Client: The target is BolA-like protein from Cafeteria roenbergensis. Every structure and every binding effect discussed here is a computed prediction, and none has been measured.
Target sequence: MAAAGEEAYTEASIRAALKAKLSPSRLAVVDNSGGCGLSFVMLIVSDGFSGELPLKRQRKVHEALGEEAMAAIHAVEIQALTEAQFQKRHGEGKFPPALIAALQPPLA
Starting binder sequence: SRYREIRRETRIVIDAKGRRLRVISIVYESYDEKRGIWRRYALLAVKGVDEPDSDDNYRYFWQQIDPKKGVAEFVIDGVRIVVQ

Computed backbone of the complex, before any changes:
């Protein structure tokens, strides 16, 4: 939980950082700590991940968020997928509804 | 930015629904240039054992390992996983 006078990370601020650094085609960021900025689930879809090993994608997300954010956020779940991988998992029903509802742009 | 992998471990755990999960635990360090220190993190890659071993079947979870406690603790699908 963020203390008074401490900068809090929010869904919006994290989304802005990821958009700026990774240029995703689809992005969802959900605070699952009751709005306290302590725990997040992120789904990042970009064909810029094509050909990259999964752990390299995780490093790119770490770099995009930066050390200050990574050290301040207590727990993060991150899925970094290409469009094809996203469509496959979505078709299999593998994403929680709350994560799908948070996607930008919204699904049709 | 500067990264180094410290250790890696694979284990099988049983989740709250009785499903077998493959858990790859990776301890790595990333250099915080502003503070001049290395920060230690636990990264878990988690997949159901019965799912195909493709890149998109893994879920990834992160925590900083508290330097004073030396551990990170995760609760994934109702099972507690400790990394140090």
The template is always the best design so far, beginning with this one. Is L43H, on the binder's strand 3, predicted to be an upgrade over it for binding?

Consultant: No, it's a large predicted downgrade, and the template stays. The binder's L43 only grazes the target's L55 and Q58, while H43 rests firmly against both, so the contact list actually looks richer. Two hydrogen bonds also appear, from the binder's S30 to the target's H62 and from its N57 to the target's K94. A likely reason for the loss is polarity: histidine is a poorer match than leucine for a greasy neighbor like L55.

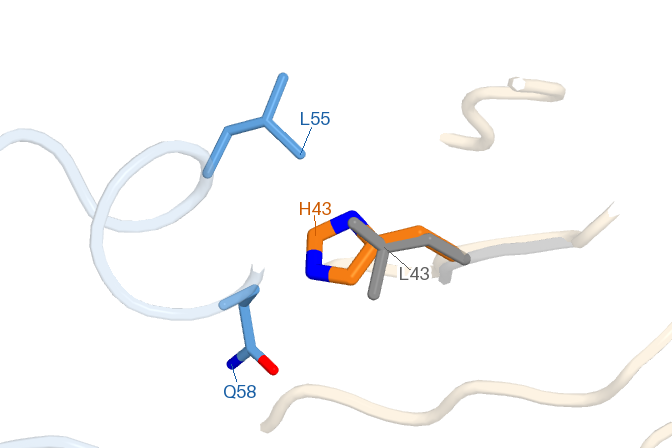
L43H on the binder, with the old side chain in gray, the new one in orange, and the target's L55 and Q58 in blue. Each close-up shows one of several predicted models, with close polar atoms joined by dashes; only those that persist from model to model count as bonds in the text.

Client: Next, D55W/F61Y, one substitution in a loop and one on strand 4. Does the pair help or hurt predicted binding?

Consultant: It hurts, by a plain margin, so the template is unchanged. W55 still sits against the target's P54, as D55 does, and Y61 still lies along the target's E77, as F61 does. What changes is next door: the binder's D56 gives up its salt bridge with the target's K88 and hydrogen-bonds to Q85 instead. Losing that charge pairing may contribute, but the variant can't say which substitution is responsible.

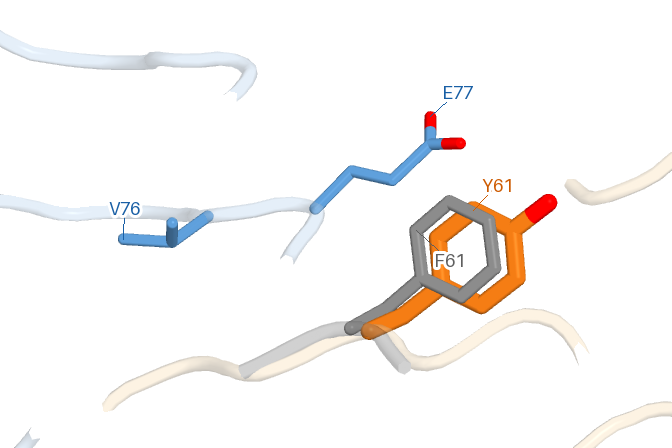
F61Y on the binder, beside the target's V76 and E77.

Client: What's the predicted binding verdict on S1Q/Y3F, at the binder's first residue and on strand 1?

Consultant: Indifferent: no real change is expected, and the template stays. Q1 keeps S1's contact with the target's E63 and adds a hydrogen bond to E67. F3 covers the same three target residues as Y3, namely R59, H62 and E63. Phenylalanine is tyrosine without the hydroxyl, and the ring appears to do most of the work here, which would fit the unchanged contacts.

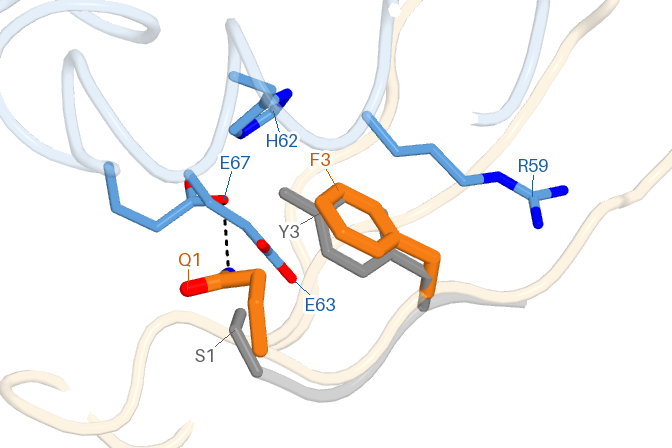
S1Q and Y3F on the binder, with the target's R59, H62, E63 and E67.

Client: Is E51D, in a binder loop, a predicted upgrade over the template?

Consultant: No, it's a sideways move, and the template stays. E51 forms a salt bridge with the target's K94. D51 carries the same negative charge on a shorter side chain and holds no lasting contact with the target. Meanwhile the binder's D56 gains a hydrogen bond to Q85. Since the prediction hardly moves, the K94 salt bridge probably contributes little.

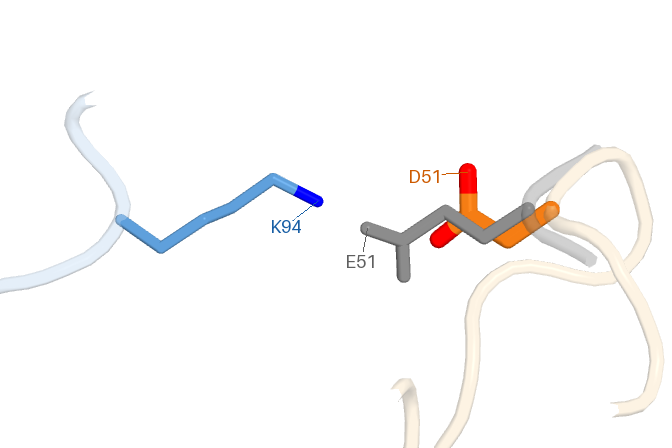
E51D on the binder, near the target's K94.

Client: Does Y3F/K68E help or hurt? The first substitution is on strand 1 again, the second in a loop.

Consultant: It helps: predicted binding is plainly better, and this variant becomes the template. The contacts don't explain why. F3 touches the same target residues as Y3, R59, H62 and E63, and neither K68 nor E68 on the binder holds a steady contact with the target. Y3F made no real difference alongside S1Q, but that doesn't prove K68E earns the gain. The two remain unseparated.

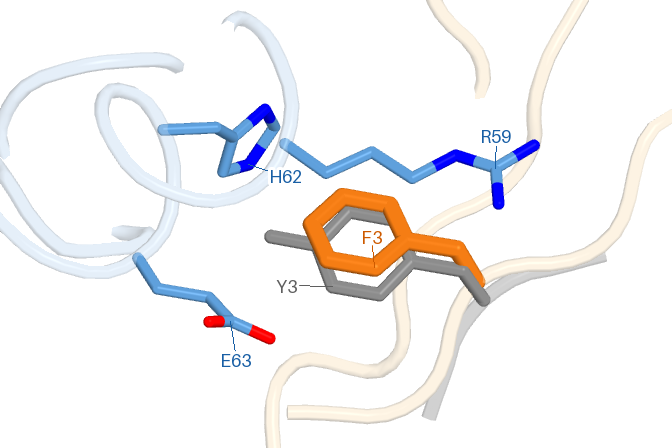
Y3F on the binder, with the target's R59, H62 and E63.

Client: With Y3F/K68E now in the template, what's the predicted verdict on Y60R, on strand 4?

Consultant: Unfavorable: weaker binding is predicted, and the template stays. Y60 lies against the target's P54 and Q58, and its backbone pairs with that of I78. R60 keeps the backbone pairing and the P54 contact but leaves Q58. Elsewhere, the binder's Y41 loses a hydrogen bond to E67 and its W62 loses one to Q58, although Y28 now reaches Q58. A charged, flexible chain is probably a poor stand-in for an aromatic ring beside proline.

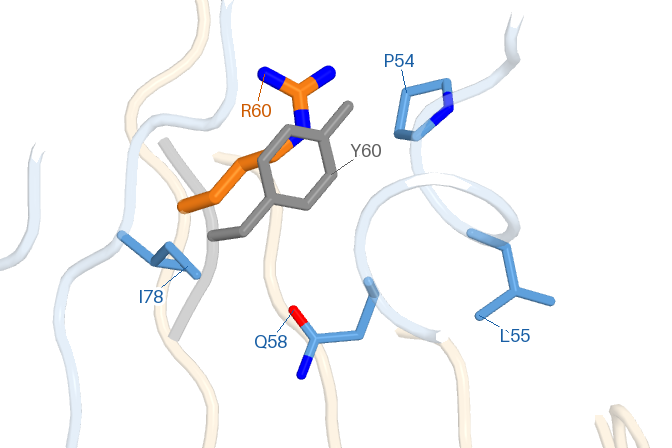
Y60R on the binder, with the target's P54, L55, Q58 and I78.

Client: Is D32S/N57K, on strand 2 and in a loop, a predicted upgrade?

Consultant: No, it's a downgrade, and the template stays. On paper the contacts improve. D32 sits against the target's E67, acid beside acid; S32 stays there without the charge and hydrogen-bonds to E68. N57 only skims K88, R89 and E92, whereas K57 forms a salt bridge with E92. The binder's R39 also gains salt bridges with E67 and E68. None of this explains the weaker prediction, and the two substitutions can't be told apart.

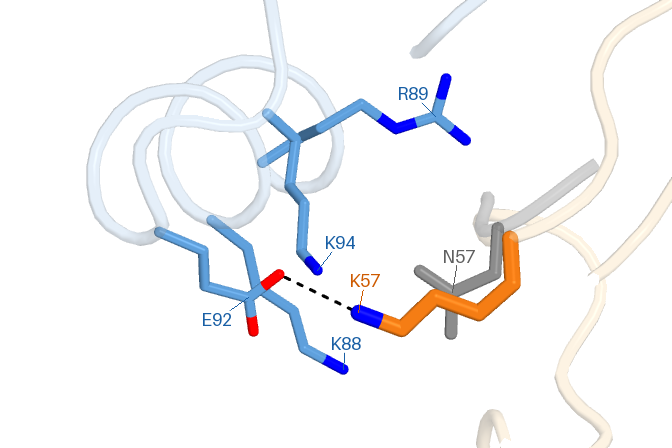
N57K on the binder, with the target's K88, R89, E92 and K94.

Client: Back to strand 4: does Y60Q help or hurt?

Consultant: It hurts, and the template stays. Q60 keeps the backbone pairing with the target's I78 and the contact with P54, and adds side-chain contact with I78, but it loses Q58. The binder's Y41 again drops a hydrogen bond to E67, and D56 loses its salt bridge with K88. Glutamine is uncharged, so charge alone can't account for the losses at this position. The missing aromatic ring is the likelier common factor with Y60R.

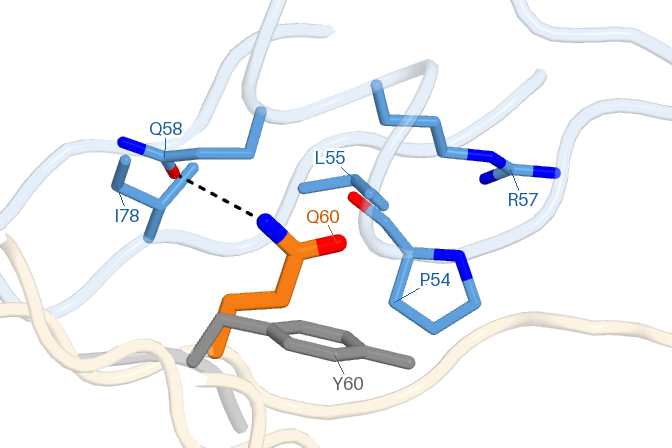
Y60Q on the binder, with the target's P54, L55, R57, Q58 and I78.

Client: What's the predicted binding verdict on R59L, the binder's own residue 59, next along strand 4?

Consultant: Unfavorable: much weaker binding is predicted, and the template stays. The binder's R59 makes only glancing contact with the target's E77 and Q79. L59 settles against Q79, yet the neighboring W62 loses its hydrogen bond to the target's Q58. One plausible reason is that leucine removes a positive charge from beside the negative E77, though such light contacts don't fully explain so large a drop.

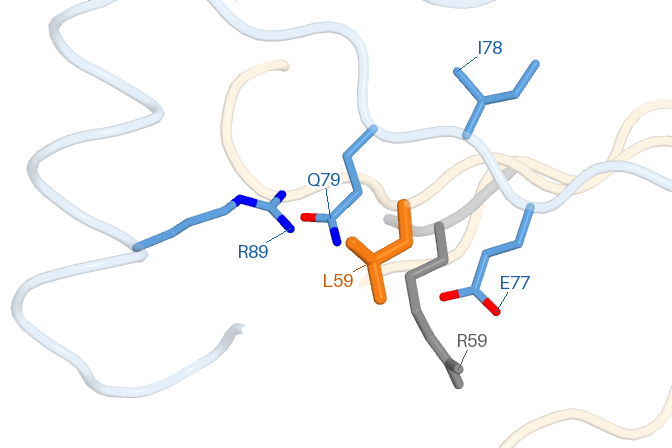
R59L on the binder, with the target's E77, I78, Q79 and R89.

Client: Is F3V/Y58E, on strand 1 and in a loop, a predicted upgrade over the template?

Consultant: No, it's a downgrade, and the template stays. F3 spans the target's R59, H62 and E63, but the smaller V3 reaches only R59. At the other site, Y58 has no steady target contact, while E58 makes a hydrogen bond to R89 through its backbone. The shrunken contact at position 3 is a reasonable suspect, but Y58E comes with it, so the blame isn't settled.

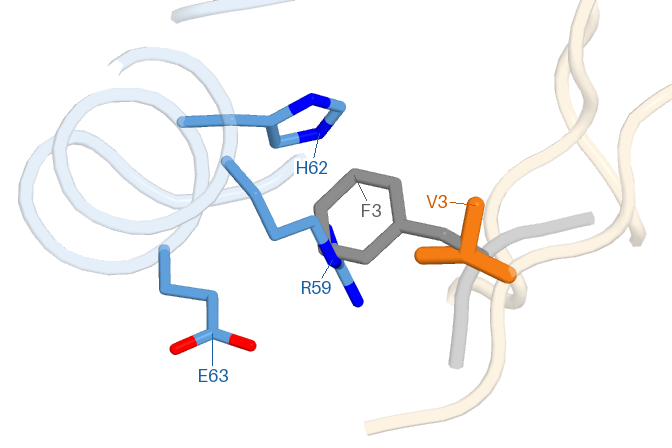
F3V on the binder, with the target's R59, H62 and E63.

Client: Does N57E, in the loop where lysine was tried, help or hurt?

Consultant: It hurts, and the template stays. E57 gains salt bridges with the target's K88 and K94, but it also sits close to E92, which carries the same negative charge. The binder's W62 loses both its hydrogen bond to Q58 and its contact with that residue, and Q64 comes away from A71. This stretch of the target mixes positive and negative side chains, so a charge at position 57 probably finds a repelling neighbor as well as a partner.

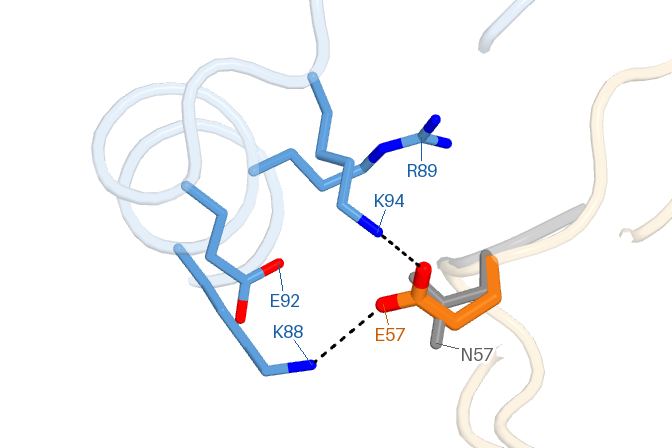
N57E on the binder, with the target's K88, R89, E92 and K94.

Client: What's the predicted verdict on Y28I, on strand 2?

Consultant: Favorable: plainly stronger binding is predicted, and this variant becomes the template. In the design it replaces, Y28 has no lasting contact with the target, and I28 itself only skims L55. Around it, the binder's Y41 gains a hydrogen bond to the backbone of E67, L43 settles against Q58 and W62 against H62. I26 and Q63 lose their contacts with L55 and A75. Isoleucine's greasy side chain may simply suit the neighborhood of L55 better than tyrosine's polar hydroxyl.

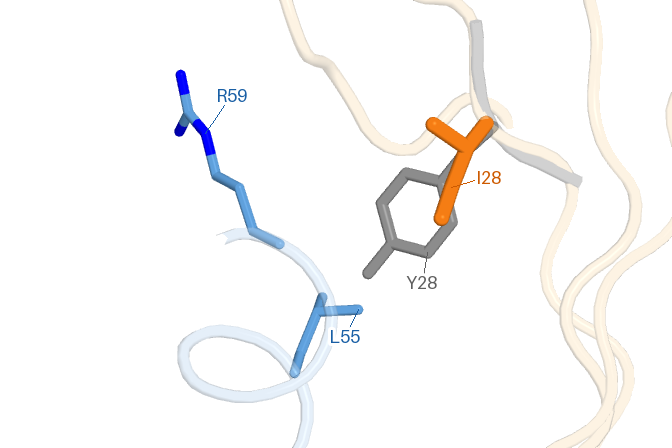
Y28I on the binder, with the target's L55 and R59.

Client: With Y28I added to the template, is F3W/Y41I a predicted upgrade? That's strand 1 and strand 3.

Consultant: No, it's a large downgrade, and the template stays. W3 holds the same target residues as F3, R59 and H62. Y41 does much more in the template: it rests against H62 and M70 and hydrogen-bonds to E67, both its side chain and its backbone. I41 keeps only H62. Isoleucine can't form side-chain hydrogen bonds, which probably accounts for part of the drop, but F3W isn't cleared.

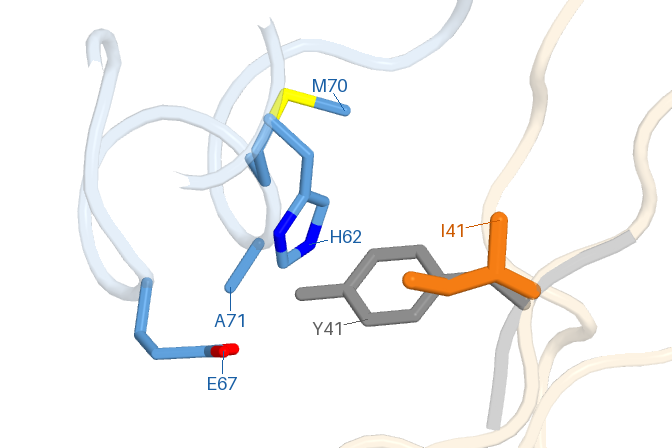
Y41I on the binder, with the target's H62, E67, M70 and A71.

Client: Does E5D/K34E, on strand 1 and in a loop, help or hurt?

Consultant: Neither: predicted binding is about the same, and the template stays. E5 just grazes the target's L55, and D5 lets go of it. K34 lightly touches E68, and E34 puts a like charge there instead. Y41 loses its bond to the backbone of E67 and L43 its contact with Q58, while S1 and F3 pick up E63. Both altered side chains start with slight contacts, so there is probably little to lose.

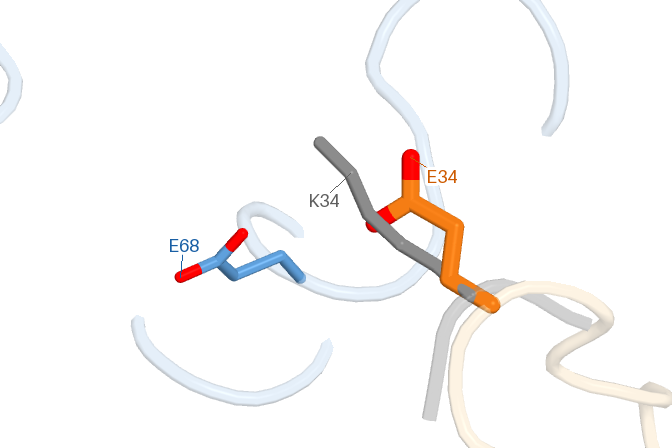
K34E on the binder, near the target's E68.

Client: What's the predicted verdict on D56Q, in a loop?

Consultant: Indifferent: no real change is predicted, and the template stays. D56 sits against the target's Q85 and R89, forms a salt bridge with K88, and hydrogen-bonds to R89 through its backbone. Neutral Q56 loses the salt bridge but keeps everything else. The neighboring N57 also drops its hydrogen bond to R89. The retained contacts may be enough to hold this edge in place.

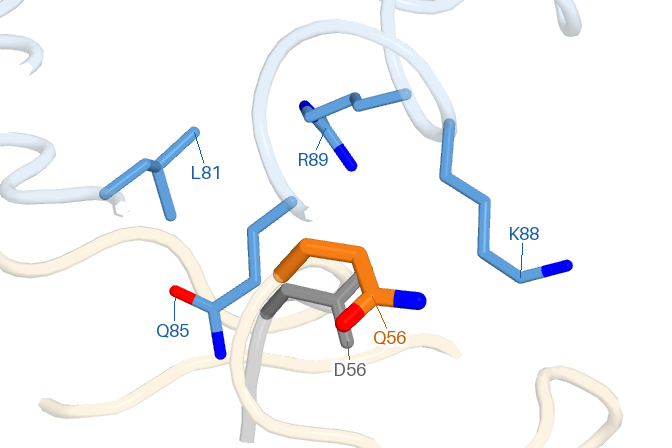
D56Q on the binder, with the target's L81, Q85, K88 and R89.

Client: Is S30A, on strand 2, a predicted upgrade?

Consultant: No, it's a sideways move, and the template stays. S30 hydrogen-bonds to the target's E67. A30 can't, and only grazes H62 and E67, while the binder's Q63 gains contact with A75. The serine's hydrogen bond is apparently worth little here, perhaps because Y41 also bonds to E67.

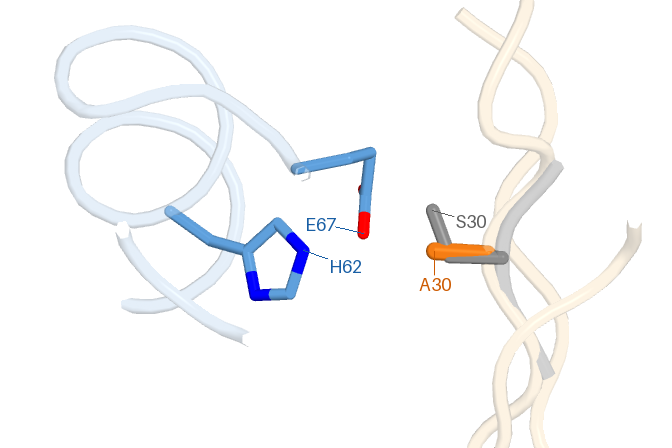
S30A on the binder, with the target's H62 and E67.

Client: Does E5T/F61L, on strands 1 and 4, help or hurt?

Consultant: Neither: the prediction is about level, and the template stays. T5 skims the target's L55 just as E5 does, and L61 still lies against E77 like F61. The binder's R59 gains a salt bridge with E77, while Y41 loses its bond to the backbone of E67. Leucine is greasy like phenylalanine, which may be why the swap is tolerated.

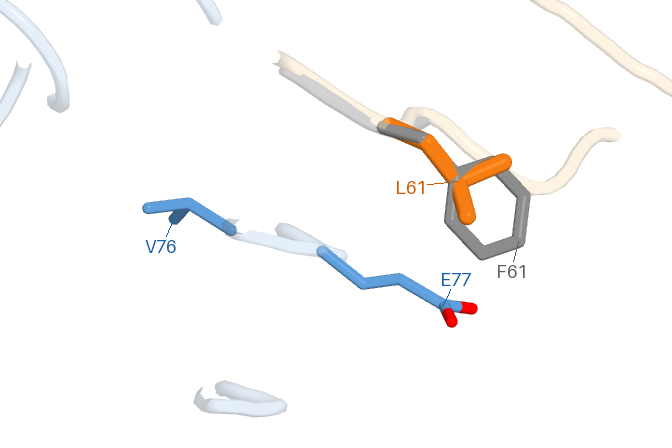
F61L on the binder, with the target's V76 and E77.

Client: What's the predicted verdict on I28M, returning to strand 2?

Consultant: Indifferent: no real change is predicted, and the template stays. M28 loses I28's light touch on the target's L55. Y41 lets go of the backbone of E67 and L43 of Q58, while F3 gains E63. Both side chains are greasy, so this spot may ask for that character more than for a particular shape.

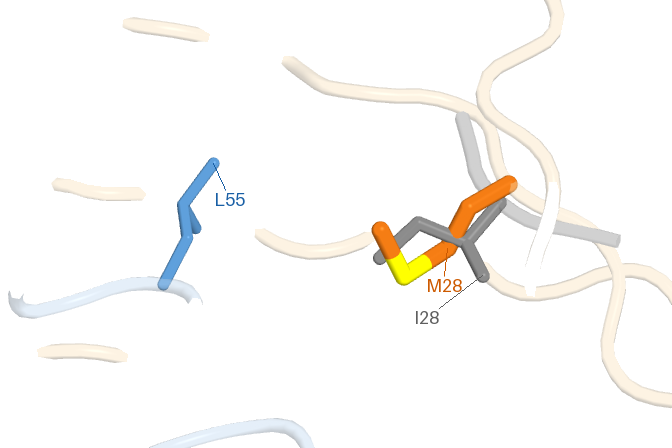
I28M on the binder, near the target's L55.

Client: Is D32R/Y60F, on strands 2 and 4, a predicted upgrade?

Consultant: No, it's a downgrade, and the template stays. F60 keeps all of Y60's contacts: P54, Q58 and the backbone pairing with I78. R32 stays against E67 and adds a salt bridge with E68. The visible losses are elsewhere, at Y41 with the backbone of E67, L43 with Q58 and Q64 with A71. They don't show which substitution is at fault.

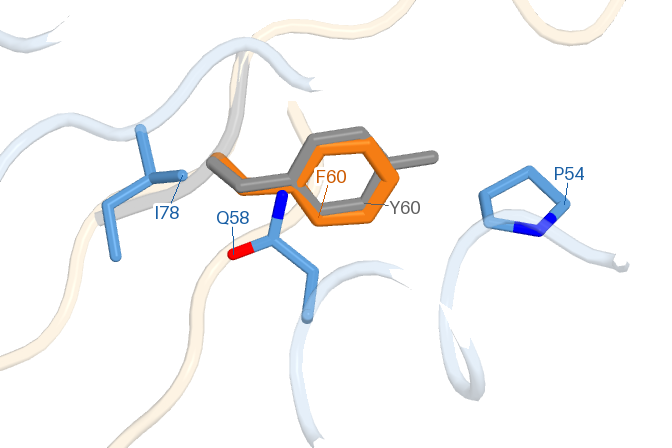
Y60F on the binder, with the target's P54, Q58 and I78.

Client: Which design ends up best?

Consultant: The one that introduces Y28I on top of Y3F/K68E. It's predicted to bind far better than the starting design, from which it differs at just those three positions.
Final binder sequence: SRFREIRRETRIVIDAKGRRLRVISIVIESYDEKRGIWRRYALLAVKGVDEPDSDDNYRYFWQQIDPEKGVAEFVIDGVRIVVQ

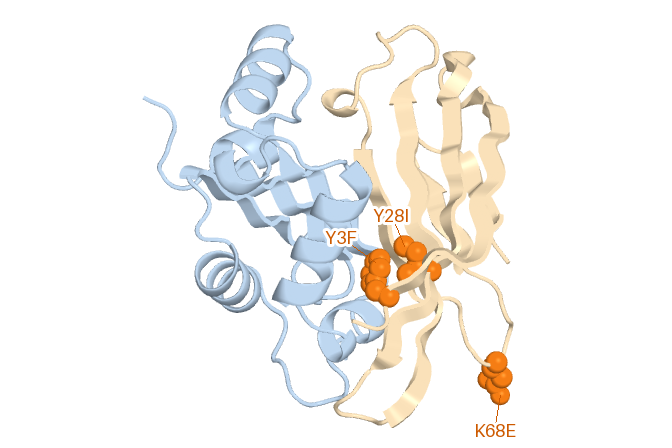
The whole final complex, with the target in pale blue, the binder in pale orange, and the side chains that differ from the start as orange spheres.

Client: So what does this target want from a binder?

Consultant: The predictions favor an aromatic and greasy center with polar edges. On strand 4, tyrosine at 60 belongs beside the target's P54 and Q58. Arginine and glutamine both look worse there, and phenylalanine is tested only alongside D32R, so the hydroxyl's value is open. W62, never varied, sits against Q58, H62, M70 and I78, and the backbones of 60 and 62 pair with I78 and V76.

Near L55, keep side chains greasy: leucine at 43, where histidine is costly, and isoleucine or methionine at 28. Position 3 suits an aromatic ring against R59 and H62; valine and tryptophan there appear only in losing pairs, so neither is judged alone. Tyrosine at 41 is worth keeping for its bonds to E67, though Y41I is likewise tested only in a pair.

As for charge, keep the binder's arginine at 59, near E77, and avoid a charged side chain at 57, where glutamate alone looks worse and lysine does so alongside D32S. D32 is best left alone, since both pairs that change it lose, for reasons the contacts don't reveal. The edge is more forgiving: E51D, D56Q and S30A each give up a polar contact at little predicted cost. Finally, don't just count contacts. L43H and D32S/N57K both gain some and are still predicted to bind less well.